Interviewer: The target is a polymerase beta nucleotidyltransferase domain-containing protein from Methanomethylophilaceae: MFTGKKKEIGMTLDELRGIVAPIASRYNVRRVYLFGSRARGDYTRDSDFDFFLVLDYDKVTLTELGSFMTELEEALGNRVDFAYDSATEAFKTRISEDMRLIYG

The starting design is a 64-residue minibinder: PKDHLSKAQKSRLALRVFLQIIRMGLYFGDGEEGARATVAFIARLLAEHIKAEREREREREREQ

How does it sit?

Designer: All structures and outcomes here are predicted by computation, not measured. The binder's first helix lays L13, A14 and V17 along the target helix around L62 to S67. Its R16 pairs with target E73, and its Q20 hydrogen-bonds to the backbone of target F82. From the second helix, F41 meets target Y57 and Y84, while L45 rests against target L62.

Interviewer: The first round changes the binder from R to V at position 44 and E to F at position 48. What happens?

Designer: R44 lies against target Y57 and forms a salt bridge with D58; E48 grazes target D58 and V60. The modelled interaction gets weaker, with no reliable pose. Losing the salt bridge may contribute, but the substitutions cannot be separated.

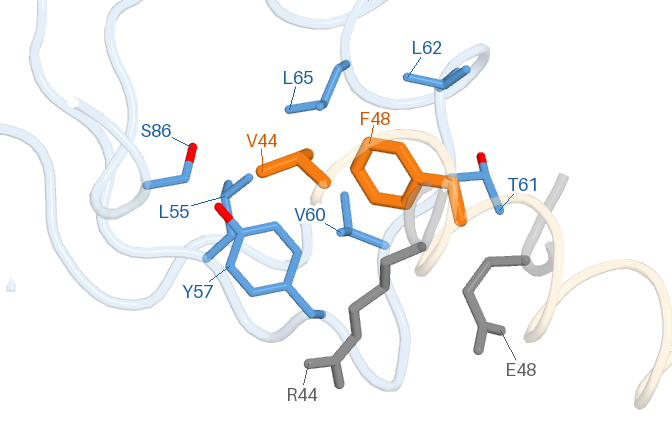
Binder substitutions R to V at position 44 and E to F at position 48 near target Y57, V60 and L62, with old side chains gray, new ones orange and target residues blue. Dashes in these pictures mark polar contacts in a single prediction; the text goes by what most predictions agree on, which may be fewer bonds.

Interviewer: What about K to S at position 10 and F to I at position 18?

Designer: K10 touches target T63, and F18 only brushes target L62. The modelled interface improves, making this the running best. S10 keeps the T63 contact and I18 settles against L62. A better hydrophobic fit is plausible, though either substitution could be responsible.

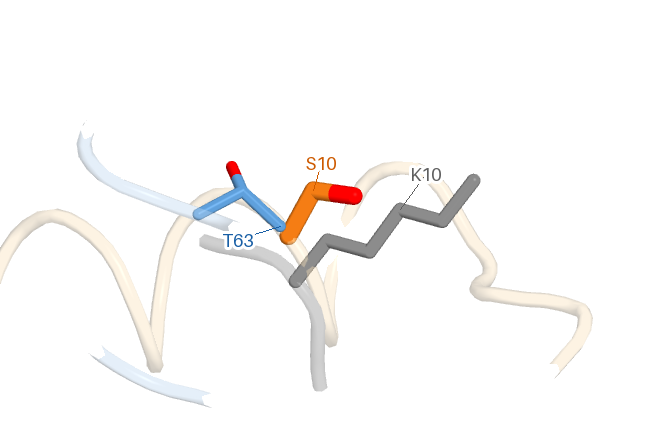
K to S at position 10, beside target T63.

Interviewer: Then L to N at position 13 and H to L at position 49?

Designer: L13 covers target T63, G66 and S67, while H49 meets target L62. The variant is far inferior by the score and has no dependable pose. Glycine leaves a shallow hollow on a helix, which leucine may cover better than polar asparagine.

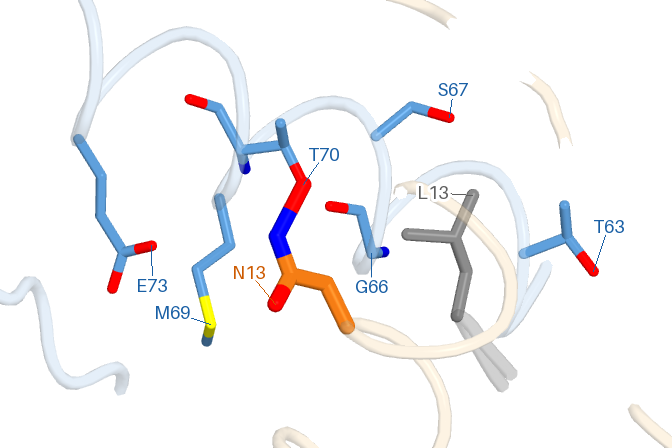
L to N at position 13, facing target T63, G66 and S67.

Interviewer: And S to T at position 10 with I to W at position 18?

Designer: S10 contacts target T63, and I18 contacts target L62. The modelled interface deteriorates sharply, leaving the binder's placement uncertain. Tryptophan adds much more bulk than threonine, so it is the likelier cause.

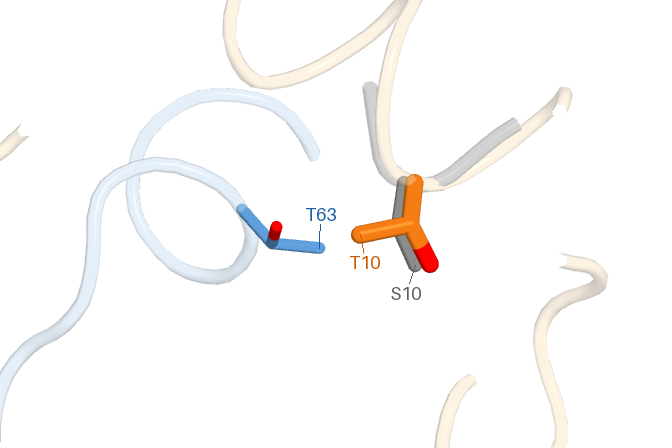
S to T at position 10, next to target T63.

Interviewer: What does I to W at position 18 do alone?

Designer: It replaces the same isoleucine against target L62. The modelled interaction gets much weaker, again without a reliable pose. Tryptophan therefore suffices for the loss, probably because its rings are too large here.

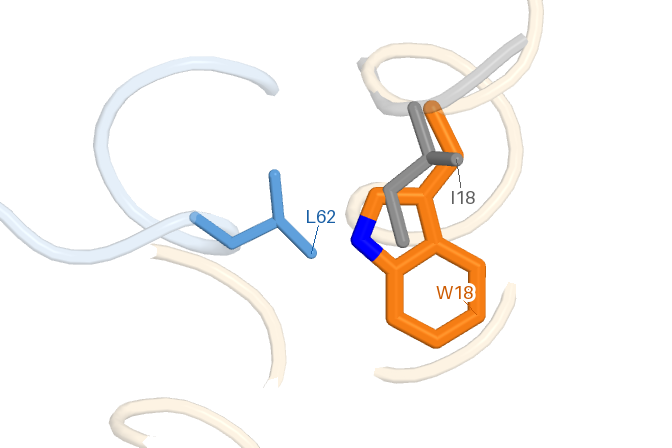
I to W at position 18, beside target L62.

Interviewer: How about D to S at position 30 and L to K at position 45?

Designer: D30, in the loop between the helices, hydrogen-bonds to target T88 and pairs with R94. L45 touches target L62. This pair is inferior by the score. S30 hardly reaches T88, while K45 keeps L62 and bonds to the backbone of target V60. That gain may not repay the lost loop bonds.

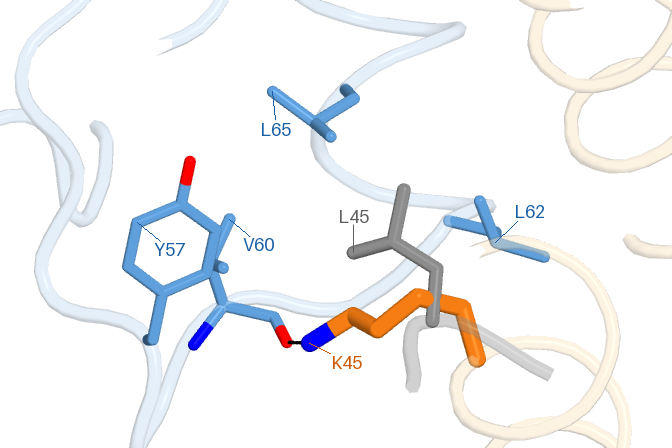
L to K at position 45, among target Y57, V60, L62 and L65.

Interviewer: Next, L to I at position 13 and R to V at position 16?

Designer: L13 spans target T63, G66 and S67. R16 lies on target M69, hydrogen-bonds to T70 and pairs with E73. The modelled interface deteriorates. I13 loses S67, V16 makes no lasting contact, and binder Q20 loses its bond to target F82. Valine seems too short to replace arginine.

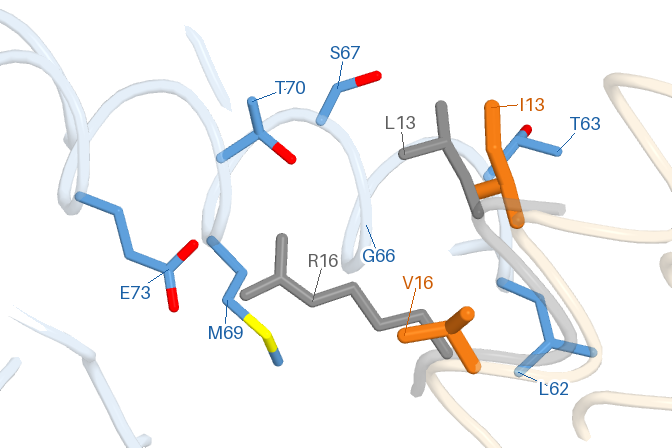
L to I at position 13 and R to V at position 16, along target G66, S67, M69 and E73.

Interviewer: What follows from D to M at position 30 and E to S at position 33?

Designer: D30 holds target T88 and R94, and binder E33 also touches T88. The modelled interaction gets weaker. M30 only skims T88, S33 has no stable partner, and binder F28 loses its backbone bond to R94. The loop's polar network probably matters.

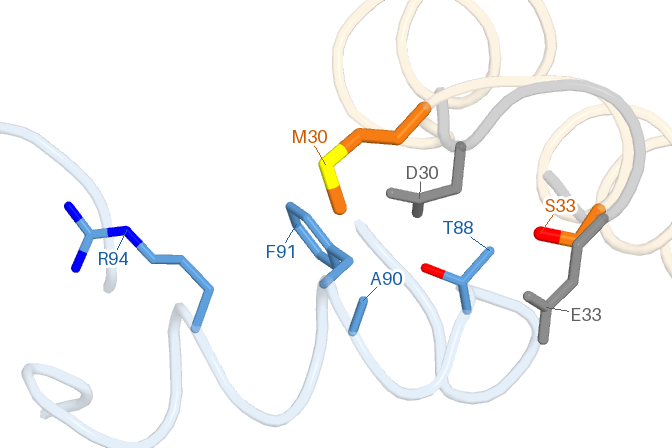
D to M at position 30 and E to S at position 33, near target T88 and R94.

Interviewer: And I to V at position 18?

Designer: I18 sits against target L62. The modelled interaction is about unchanged, and the running best keeps isoleucine. Valine makes the same contact, suggesting that a compact branched side chain is enough.

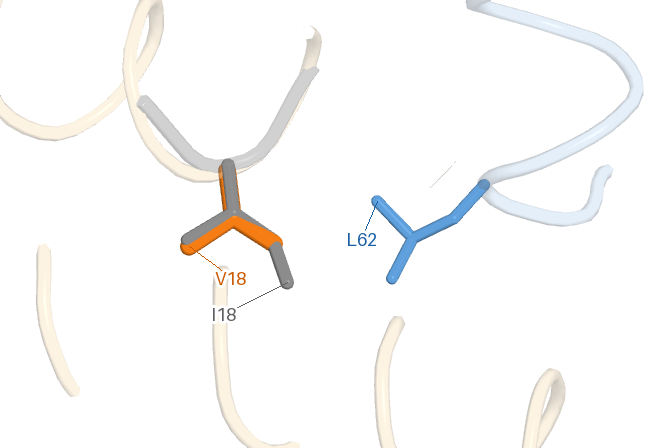
I to V at position 18, beside target L62.

Interviewer: What about R to Q at position 16 and D to E at position 30?

Designer: R16 engages target M69, T70 and E73; D30 engages target T88 and R94. By the score, the result is inferior. Q16 retains only M69. E30 keeps the R94 salt bridge and touches target A90, but loses the T88 bond. Either set of missing polar contacts could explain it.

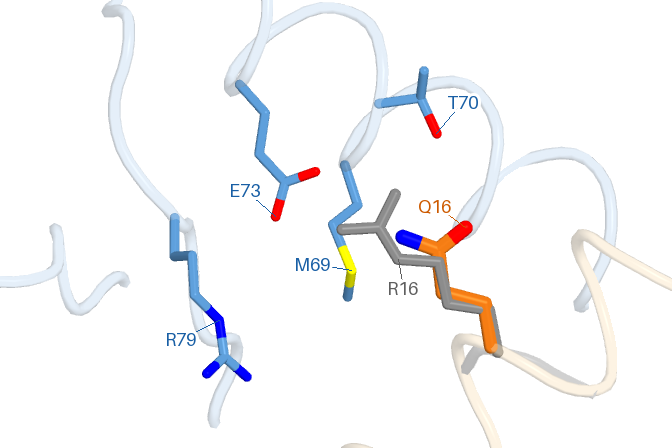
R to Q at position 16, facing target M69, T70 and E73.

Interviewer: Then Q to H at position 20 and D to N at position 30?

Designer: Q20 touches target M69 and D81 and bonds to the F82 backbone; D30 holds target T88 and R94. The modelled interface deteriorates greatly, and no trustworthy pose emerges. Histidine changes the hydrogen-bond geometry and asparagine removes a charge, possibly disturbing both anchors.

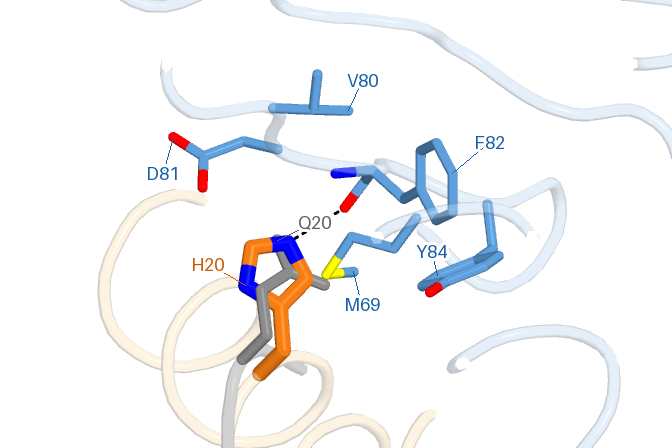
Q to H at position 20, near target M69, D81 and F82.

Interviewer: How does F to L at position 41 fare?

Designer: F41 lies against target Y57, Y84 and S86. The modelled interaction gets stronger, and leucine joins the running best. It keeps both tyrosines and gives up S86. The contacts alone don't explain the gain, though a smaller side chain may fit more easily.

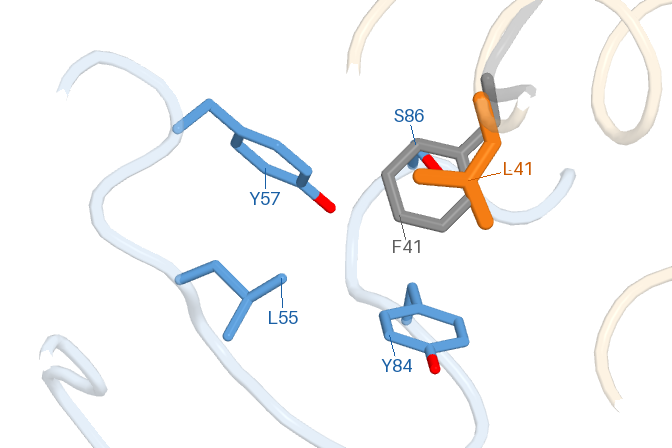
F to L at position 41, among target Y57, Y84 and S86.

Interviewer: And E to K at position 33 with L to Y at position 45?

Designer: E33 touches target T88, while L45 now nestles among target Y57, L62 and L65. This round is far inferior by the score, with no settled pose. Tyrosine may crowd that hydrophobic patch, or the charge reversal may be unfavorable.

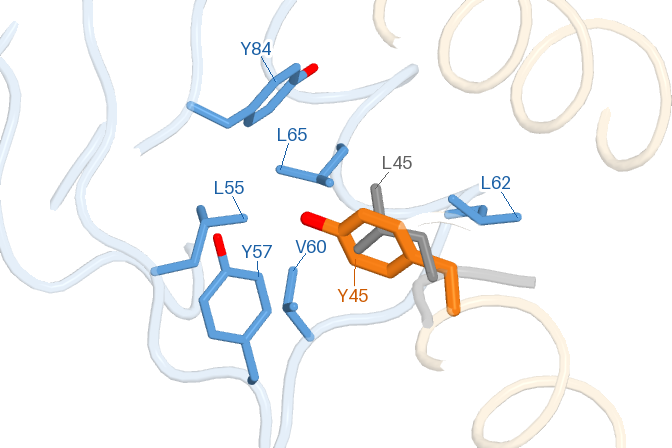
L to Y at position 45, among target Y57, L62 and L65.

Interviewer: What of R to F at position 16 and E to Q at position 33?

Designer: R16 contacts target M69, T70 and E73, and E33 meets target T88. The modelled interaction weakens. Q33 preserves its contact, but F16 keeps only M69, so the ring's lack of a polar group is the likelier explanation.

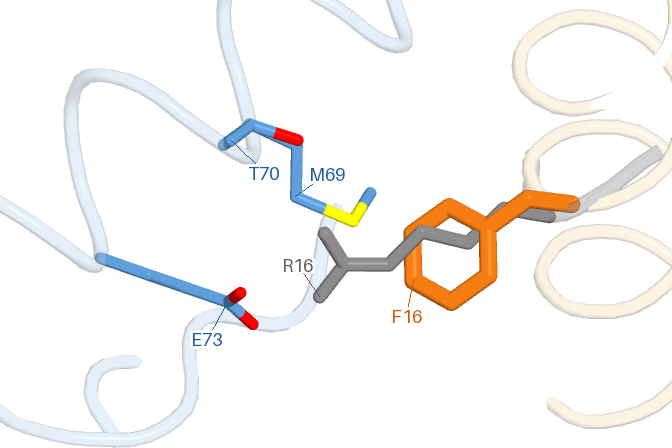
R to F at position 16, facing target M69, T70 and E73.

Interviewer: Next, K to T at position 2 and Y to R at position 27?

Designer: Neither old residue touches the target consistently. The modelled interface improves, and both substitutions enter the running best. T2 meets target T63 and E64, while R27 forms salt bridges with target D50 and D81. Arginine plausibly suits that acidic pair, though its share is not isolated.

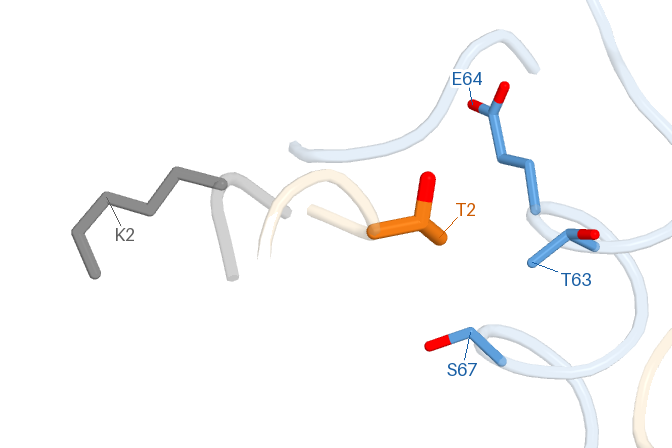
K to T at position 2 near target T63 and E64, with the old binder laid onto the new pose.

Interviewer: Then L to S at position 13 and R to H at position 16?

Designer: L13 covers target T63, G66 and S67, and R16 reaches target M69, T70 and E73. The modelled interaction gets far weaker. S13 keeps only T63, H16 grazes M69, and binder P1 and T2 lose contacts. The shorter side chains apparently loosen the hold along this target helix.

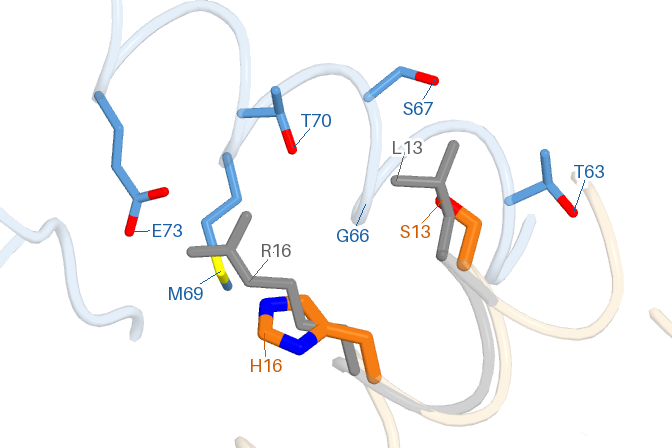
L to S at position 13 and R to H at position 16, along target T63, G66, M69 and E73.

Interviewer: How about S to R at position 10 and F to A at position 28?

Designer: S10 touches target T63 and bonds to it through the binder backbone. F28 contacts target F35 and F91, and its backbone bonds to R94. The variant is superior by the score and becomes the running best. R10 still touches T63; A28 keeps F91 and R94. Binder Q20 and M24 gain packing against target F82, and Q20 bonds to target Y84. Removing the ring may let the helix settle closer, but R10 could also contribute.

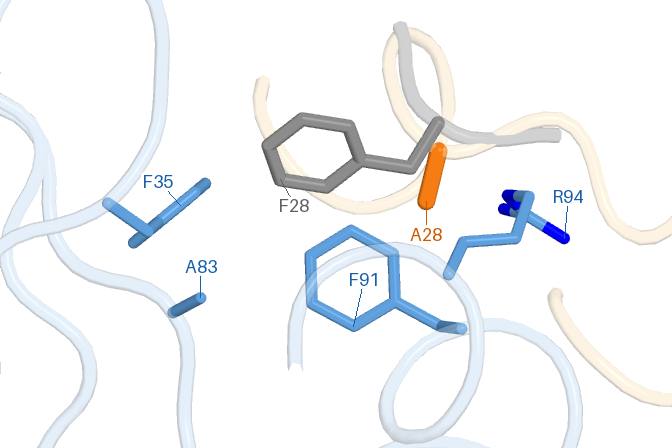
F to A at position 28, near target F35, F91 and R94.

Interviewer: And L to F at position 5 with I to R at position 21?

Designer: L5 brushes target T63 and S67, while I21 rests on target Y84. The modelled interface deteriorates markedly. F5 grazes S67, and R21 keeps Y84 while bonding to target S86. However, binder Q20 loses its Y84 bond, and binder M24 trades target F82 and A83 for F91. Arginine may displace its neighbors.

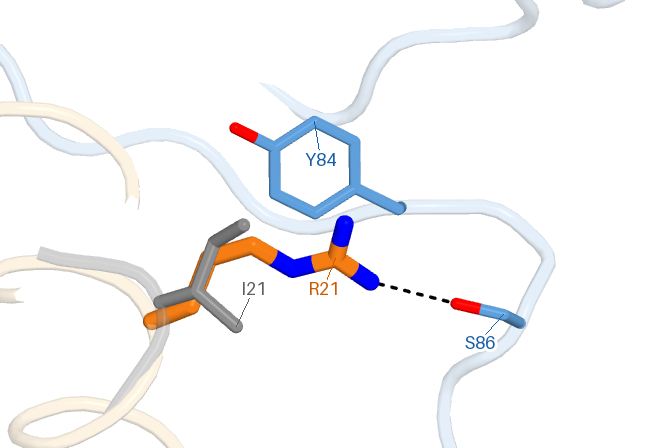
I to R at position 21, beside target Y84 and S86.

Interviewer: What about R to Y at position 16 and I to V at position 21?

Designer: R16 engages target M69, T70 and E73; I21 touches target Y84. The variant is about level by the score, so the running best stands. V21 keeps Y84, while Y16 lies on M69 and T70 and hydrogen-bonds to E73. Its hydroxyl may supply the polar link that phenylalanine lacks.

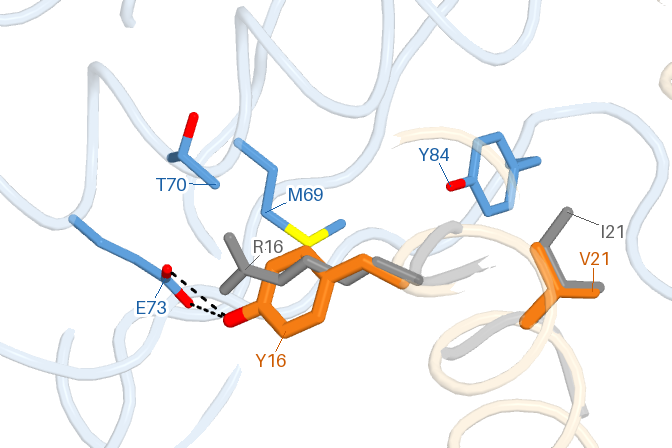
R to Y at position 16 and I to V at position 21, with target M69, T70, E73 and Y84.

Interviewer: Which design is best overall?

Designer: The one carrying T2, R10, I18, R27, A28 and L41, far superior to the start by the score and with a confidently predicted interface: PTDHLSKAQRSRLALRVILQIIRMGLRAGDGEEGARATVALIARLLAEHIKAEREREREREREQ

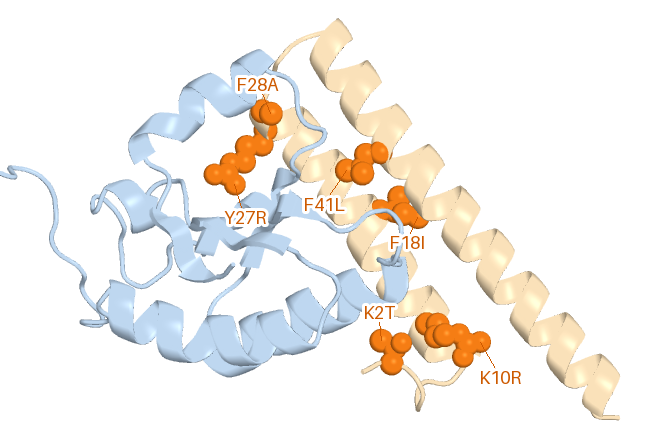
The final complex, with the target pale blue, the binder pale orange and side chains that differ from the start as orange spheres.

Interviewer: So what does this target want from a binder?

Designer: The predictions favor moderately sized hydrophobic side chains: L13 over target G66, isoleucine or valine at position 18 and leucine at 45 against target L62, and L41 against target Y57 and Y84. Isoleucine or valine appears to suit position 21, and alanine is enough at 28.

Around that packing, they favor polar anchors: arginine or perhaps tyrosine at position 16 reaching target E73, Q20 bonding to the target's F82 backbone, R27 facing target D50 and D81, and D30 holding target T88 and R94.

They disfavor tryptophan at position 18 most clearly. With less certainty, because those substitutions come in pairs, they also argue against small polar residues at 13, arginine at 21, tyrosine at 45, and replacements that give up the polar bonds at 16, 20 or 30.